The target is the nucleoid-associated protein Lsr2 from Gordonia.

Target sequence: MATKKIVRFVDDLDGSELDEAVTVVFGLNGKQYEFDTSPAHAKEFAQSLQKYLAVSRVANGSGNERPSKRAHPRTQAIRAWARENGYEISNRGRISSEIVAAFEAAV

Starting binder sequence: SMNFWAARNMRDPDDPNYLILLVIVVDGDLVEDGRPKMVVLERRVPADDPDAFERIADQFIDRMRREGISEDLIDEVAEALDFHLRQMKRALQ

Backbone model:
Amino acid sequence: MATKKIVRFVDDLDGSELDEAVTVVFGLNGKQYEFDTSPAHAKEFAQSLQKYLAVSRVANGSGNERPSKRAHPRTQAIRAWARENGYEISNRGRISSEIVAAFEAAV
Amino acid sequence: SMNFWAARNMRDPDDPNYLILLVIVVDGDLVEDGRPKMVVLERRVPADDPDAFERIADQFIDRMRREGISEDLIDEVAEALDFHLRQMKRALQ
């Protein structure tokens, strides 16, 4: 019998073991965070966010966003490479899978 | 201003052949009626069709741009969508 690895996930919210984990990714003021949780908790998180954000107002002094050069370094490298190699590519948005694959083959 | 987004992609509890992609985006520089602009995507995507995921992601990026969401925030969300696409493709191997 071949060795079988069983991956077990832990719910980051309460420490319980999970048979199925959902990764929630979020960004706040230019920083990215993630956690693993149950499908039920991931659904509750999203529902709570929509509920509370829908009724929230901009608080005084907290509405300013500093200018940010927070483009992901890998994404910027791919765009620079693509432009140097004759691909038509926008400065923003998703980079097509074909361009990403070409970049990865060339480096 | 507060900029926030969250993204998750999880199996549909009613049909495991589908994933439910949810993205919430809040741009604090766009204020409507005293509230920050919020754009939400909730879509079912066939779990074995990453091309459908990419089309939906591209459509959402276009929607965010039409809604005036800042380009820096769109870029962050695009990276998160790419993360979920990679997870989806890995699960198909």

All structures and effects on binding described here are computed predictions, not laboratory measurements.

What does Trp5Leu do to the binder's first strand, where the tryptophan lies against the target's Val25, Phe26, Gly27 and Gln32 and shares a backbone hydrogen bond with Gly27? The design is predicted to bind worse than the starting binder, which stays. No reliable pose emerges, perhaps because leucine cannot cover this stretch as a flat aromatic ring does.

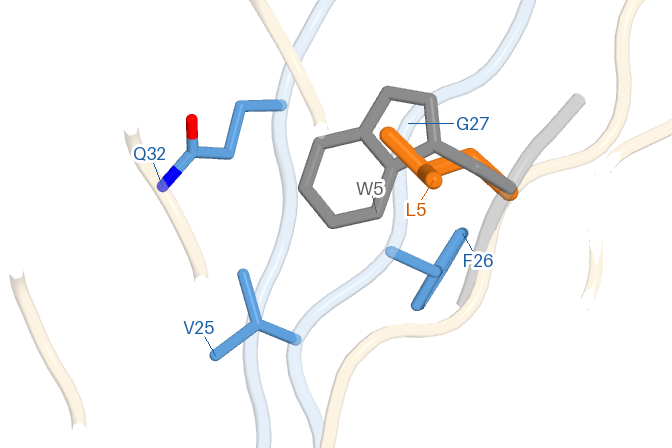
Trp5Leu laid onto the earlier pose, with the old side chain gray, the new one orange, and target Val25, Phe26, Gly27 and Gln32 blue. Only one of the repeated predictions is pictured each time, with dashes for its possible hydrogen bonds; the text counts only contacts that most of the models share.

How about Asn3Val, at a residue that hydrogen-bonds through its backbone to the target's Asn29? Predicted binding is about the same, and the edit is left out. Valine keeps those bonds, which need no particular side chain.

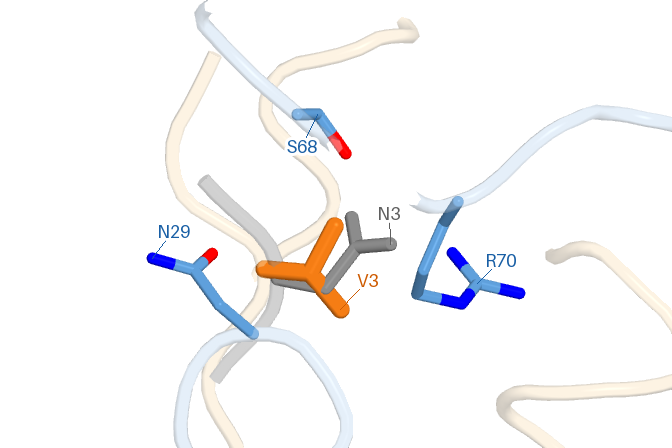
Asn3Val near target Asn29, Ser68 and Arg70, with the old binder laid onto the new pose.

What happens with Phe4Leu, which replaces a ring resting on the target's Phe26, Leu28 and Leu49? This design is predicted to bind far better and becomes the best design so far. Of those partners, leucine keeps only Leu28, so the contacts alone don't explain the gain. A smaller hydrophobic side chain may let the strand settle more comfortably.

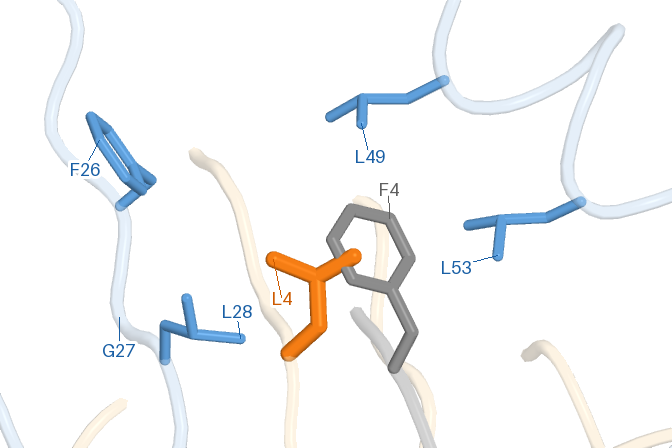
Phe4Leu among target Phe26, Gly27, Leu28, Leu49 and Leu53.

With Leu4 in place, does Asn9Arg matter, given that the asparagine only grazes the target's Val22? The result is predicted to bind better, and Arg9 is carried forward. Arginine also just grazes Val22, while the binder's Val40 gains a contact with target Gln50, so the benefit may be indirect.

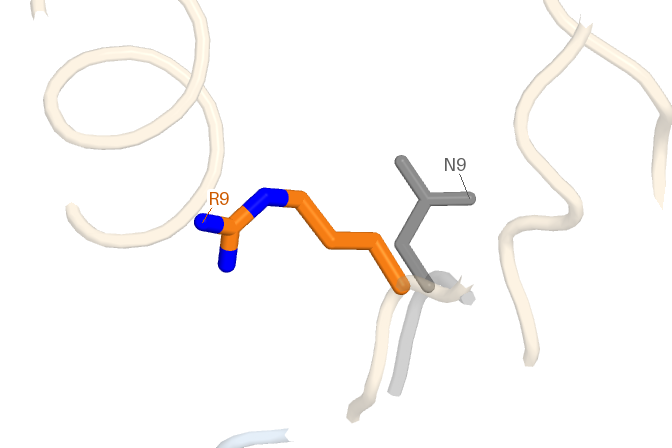
Asn9Arg, with no target residue close enough to draw.

What about Glu79Asp in the binder's second helix, where the glutamate brushes the target's Arg94? Predicted binding hardly moves, so Glu79 stays. The shorter aspartate has no lasting target contact, suggesting that the original touch contributes little.

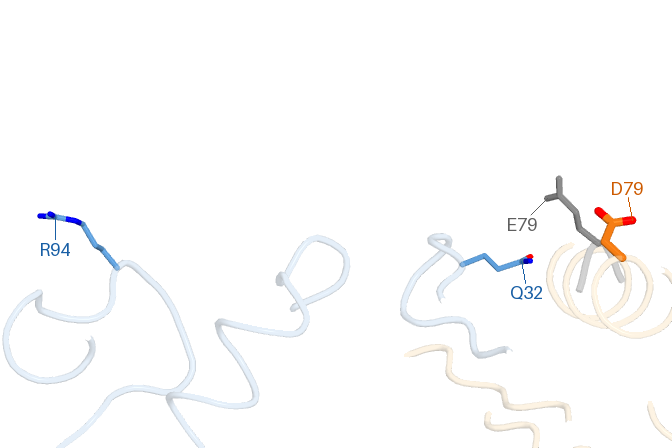
Glu79Asp with target Gln32 and Arg94.

Does Glu71Gln, removing a charge from a residue in that helix with no consistent target contact, make a difference? The design is predicted to bind about as well as the best design so far and is set aside. Glutamine finds no regular partner either.

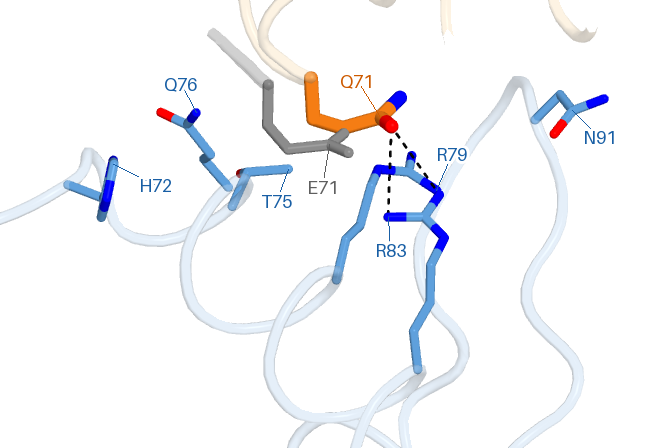
Glu71Gln with nearby target residues including His72, Thr75 and Arg79.

How does Trp5Phe fare, putting a smaller ring where tryptophan covers the target's Val25, Phe26, Gly27 and Gln32? Binding is predicted to be essentially unchanged, and Trp5 remains. Phenylalanine keeps all those contacts and the backbone bond to Gly27. Together with the earlier leucine result, this suggests that an aromatic face is what counts here.

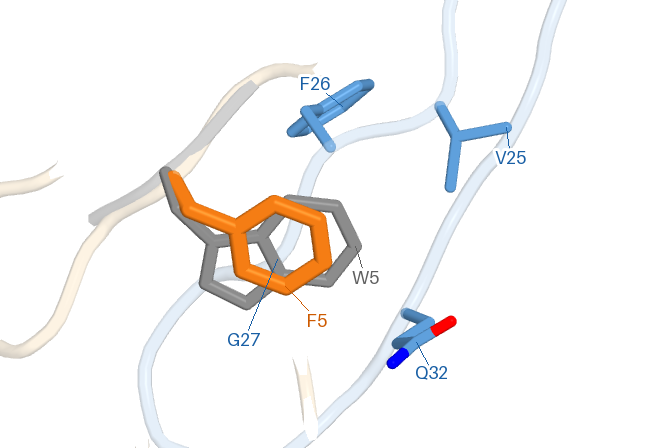
Trp5Phe against target Val25, Phe26, Gly27 and Gln32, with the old binder laid onto the new pose.

What does Asn3Val do now that the binder carries Leu4 and Arg9, with Asn3 still bonded through its backbone to target Asn29? This time the design is predicted to bind far worse and is dropped. It cannot be placed reliably on the target. The contacts offer no reason, but an edit that is neutral in one sequence need not be neutral in another.

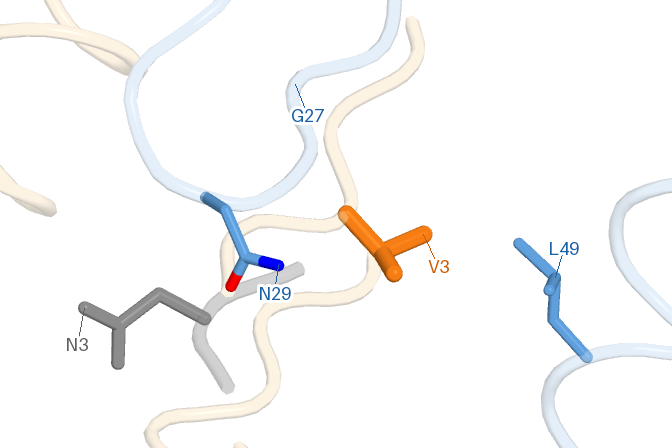
Asn3Val laid onto the earlier pose, near target Gly27, Asn29 and Leu49.

What comes of Asp58Glu in the binder's first helix, where the aspartate lightly touches the target's Asn91 and Arg92? Predicted binding stays level, and the edit is not kept. Glutamate only skims Asn91, so its extra length yields no salt bridge with the arginine.

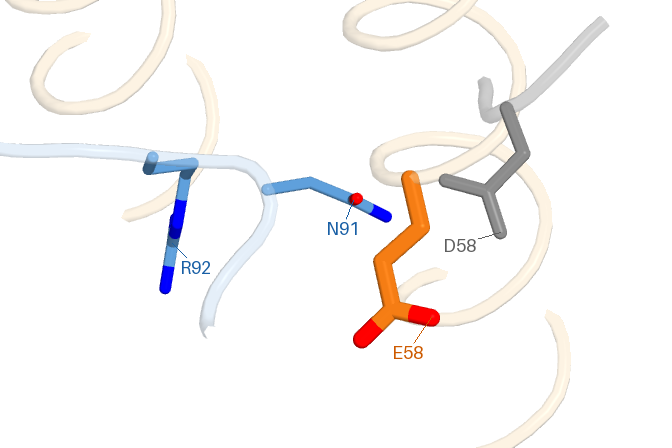
Asp58Glu beside target Asn91 and Arg92.

How does the first strand respond to Arg8Ala, at a residue that leans on the target's Val22 and Val24? The design is predicted to bind far worse, so Arg8 stays. Alanine makes only glancing contact with target Thr23 and Val24. Arginine's long hydrocarbon stem probably covers the valines in a way a methyl group cannot.

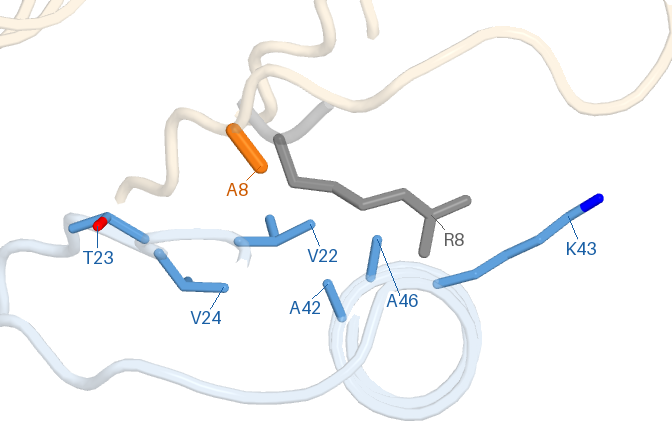
Arg8Ala with target residues including Val22, Thr23 and Val24.

What if Leu4Glu puts an acid where leucine sits against the target's Leu28? Far worse binding is predicted, and leucine is retained. The design has no dependable pose, plausibly because burying a charge among hydrophobic residues means giving up water with nothing to replace it.

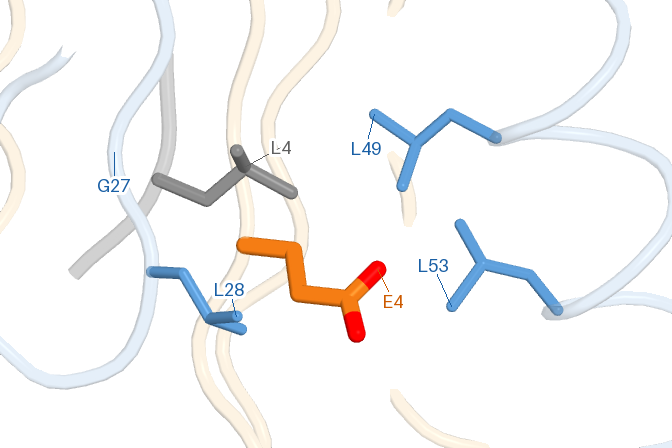
Leu4Glu with target Gly27, Leu28, Leu49 and Leu53.

What is the effect of Ile24Val in the binder's second strand, where isoleucine meets Ala46, Leu49 and Gln50 on a target helix? The design is predicted to bind worse and goes no further. Valine reaches only Gln50. The binder's Val26 picks up target Leu53, but that apparently fails to make up for the lost reach.

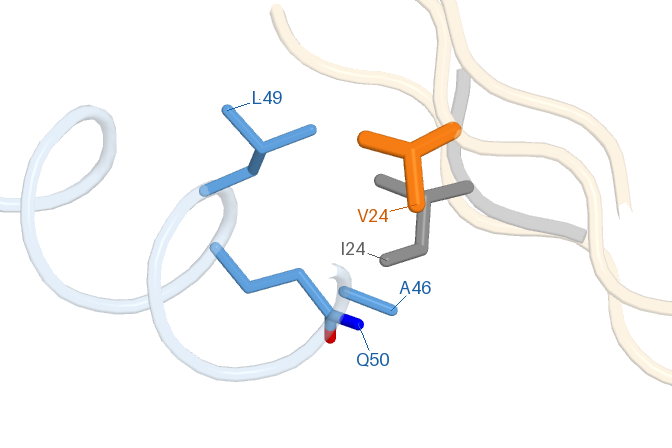
Ile24Val facing target Ala46, Leu49 and Gln50.

And Ala6Val, where the first-strand alanine is only just in touch with the target's Val25, Phe26, Phe45 and Leu49? This one is predicted to bind better, and Val6 joins Leu4 and Arg9 in the best design so far. Valine nestles against target Phe26 and Phe45, probably filling hydrophobic space that alanine leaves open. That seems to outweigh the binder's Arg8 and Met38 losing their contacts with target Val24 and Ala54, respectively.

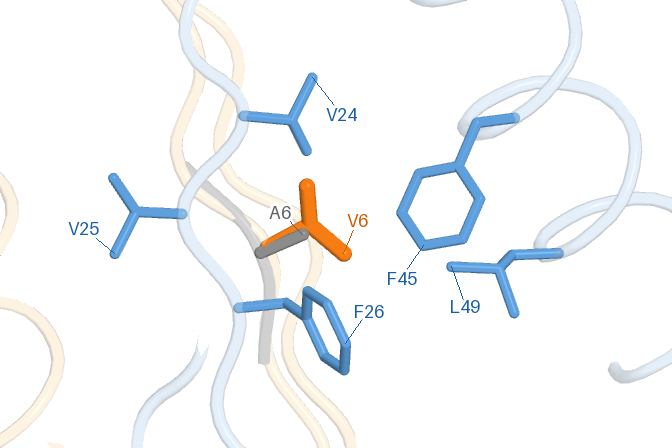
Ala6Val among target Val24, Val25, Phe26, Phe45 and Leu49.

With Val6 installed, what does Leu4Ala do at the contact with the target's Leu28? The design is predicted to bind far worse, and Leu4 stays. Alanine scarcely reaches target Gly27 and Leu28, and new contacts from the binder's Met2 and Val26 to target Leu53 do not appear to compensate. Position 4 seems to want a hydrophobic side chain of intermediate size.

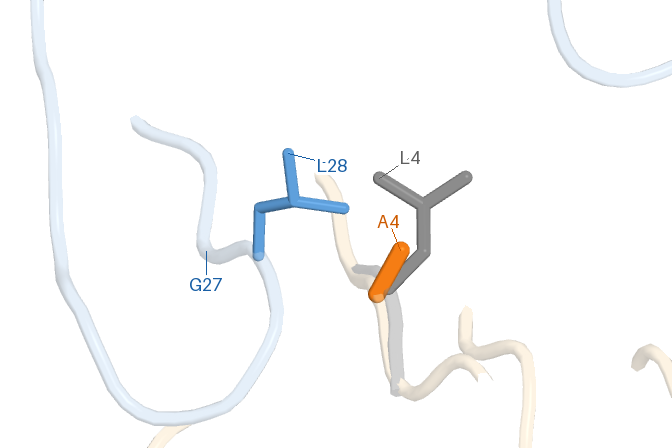
Leu4Ala beside target Gly27 and Leu28, with the old binder laid onto the new pose.

How does Arg8Val turn out, with the arginine now resting on the target's Val22 alone? Predicted binding is worse, so the edit is discarded. Valine contacts target Val24 instead, while the binder's Met10 loses target Pro39 and Lys43 and its Ile61 loses target Arg92. As with alanine, the shorter side chain may be the trouble, and hydrophobic character alone seems insufficient.

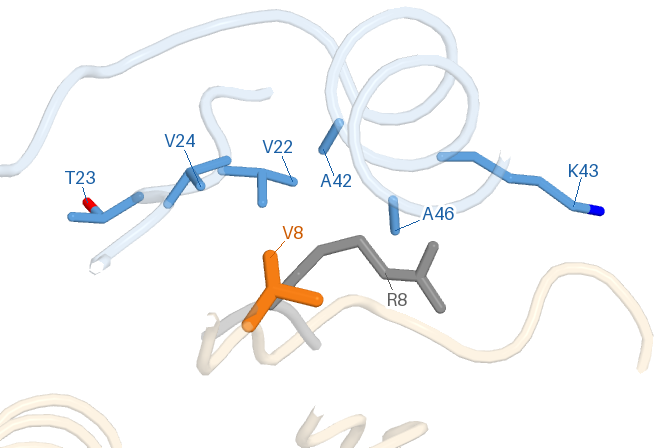
Arg8Val with target residues including Val22, Val24 and Lys43.

What follows from Val40Ser in the binder's third strand, where valine presses against the target's Gln50? The design is predicted to bind worse, leaving Val40 in place. Serine makes only faint contact with Gln50, and the binder's Met38 loses it too, although some contacts form elsewhere. A small polar side chain likely gives this part of the helix too little surface to rest on.

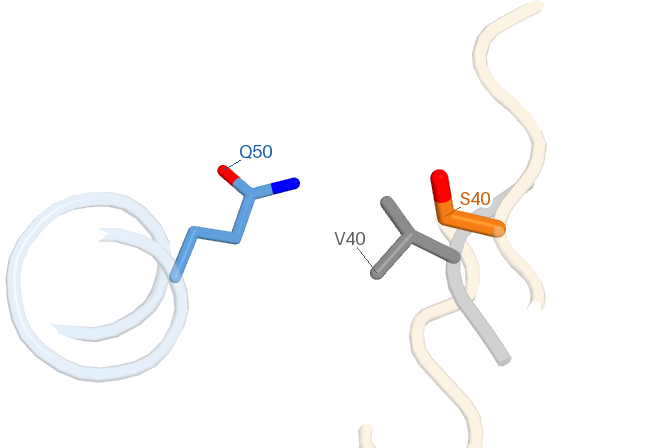
Val40Ser next to target Gln50.

What does Glu79Asp do at this stage, when the glutamate lies fully against the target's Arg94? Predicted binding is again much the same, and Glu79 is kept. Aspartate gives up the contact at no evident cost, which suggests that it is dispensable.

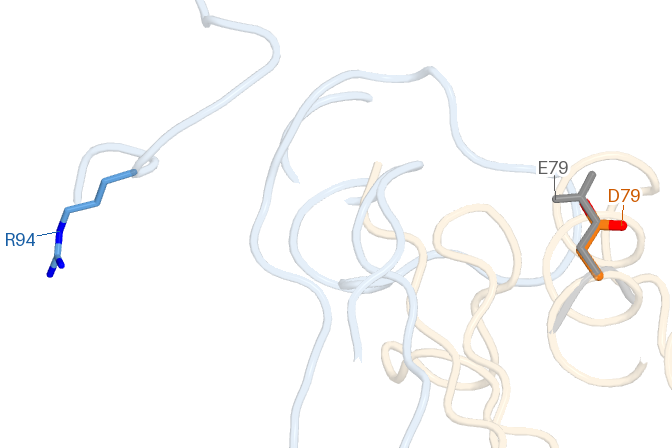
Glu79Asp next to target Arg94.

How about Ile61Tyr in the binder's first helix, where isoleucine contacts the target's Arg92? No real change in binding is predicted, and the edit is passed over. Tyrosine also lies against Arg92, and the binder's Ala80 gains target Val25. Either side chain appears able to serve here.

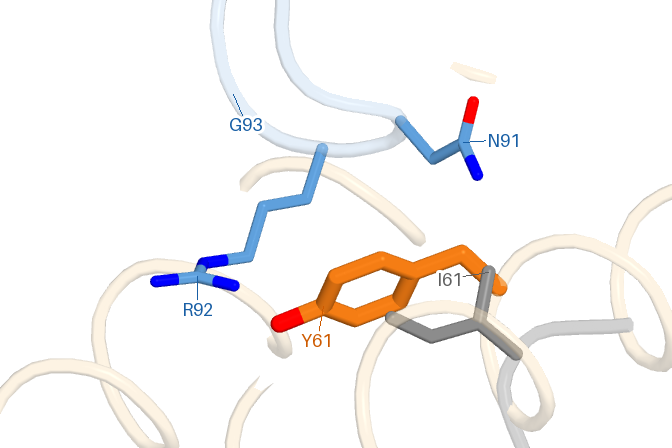
Ile61Tyr with target Asn91, Arg92 and Gly93.

Does Asp72Asn change anything, neutralizing a second-helix residue that brushes the target's His72? The design is predicted to bind about equally well, so Asp72 stays. Asparagine holds no stable target contact, consistent with a position that adds little to the interface.

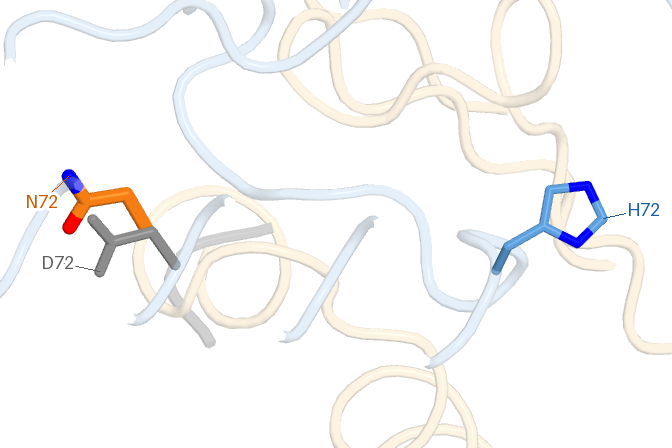
Asp72Asn near target His72.

The best design overall carries Phe4Leu/Ala6Val/Asn9Arg. It is predicted to bind far better than the starting binder, with a confidently modelled interface.

Final binder sequence: SMNLWVARRMRDPDDPNYLILLVIVVDGDLVEDGRPKMVVLERRVPADDPDAFERIADQFIDRMRREGISEDLIDEVAEALDFHLRQMKRALQ

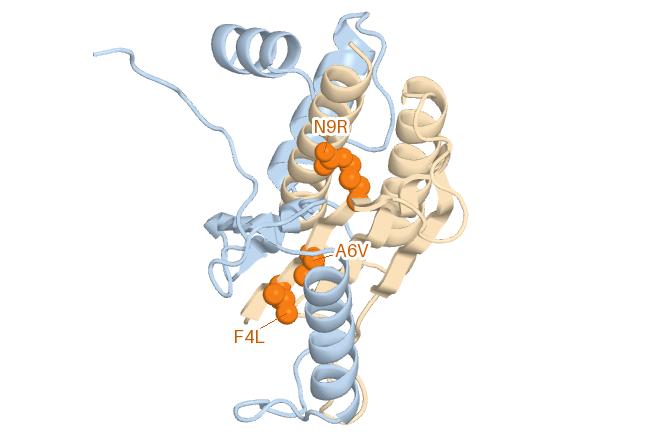
The final complex, with the target pale blue, the binder pale orange, and the Phe4Leu/Ala6Val/Asn9Arg side chains as orange spheres.

For Lsr2, the predictions favor a binder whose first strand pairs with the target, with backbone hydrogen bonds from binder positions 3, 5 and 7 to target Asn29, Gly27 and Val25. Along that strand, they favor a medium hydrophobic leucine at 4 against target Leu28, an aromatic ring at 5 across target Val25 to Gly27, valine at 6 against target Phe26 and Phe45, and a long arginine at 8 over target Val22. Arginine at binder position 9 helps and asparagine at 3 is the safer choice, though the contacts explain neither preference.

Against the target's helix around Ala46 and Gln50, the predictions favor keeping the nonpolar bulk of the binder's Ile24 and Val40. The edits tried in the binder's helices, at 58, 61, 71, 72 and 79, make little predicted difference. The changes to avoid are an acid, a tiny side chain or a bulky ring at 4, loss of the ring at 5, and smaller side chains at 8, 24 or 40.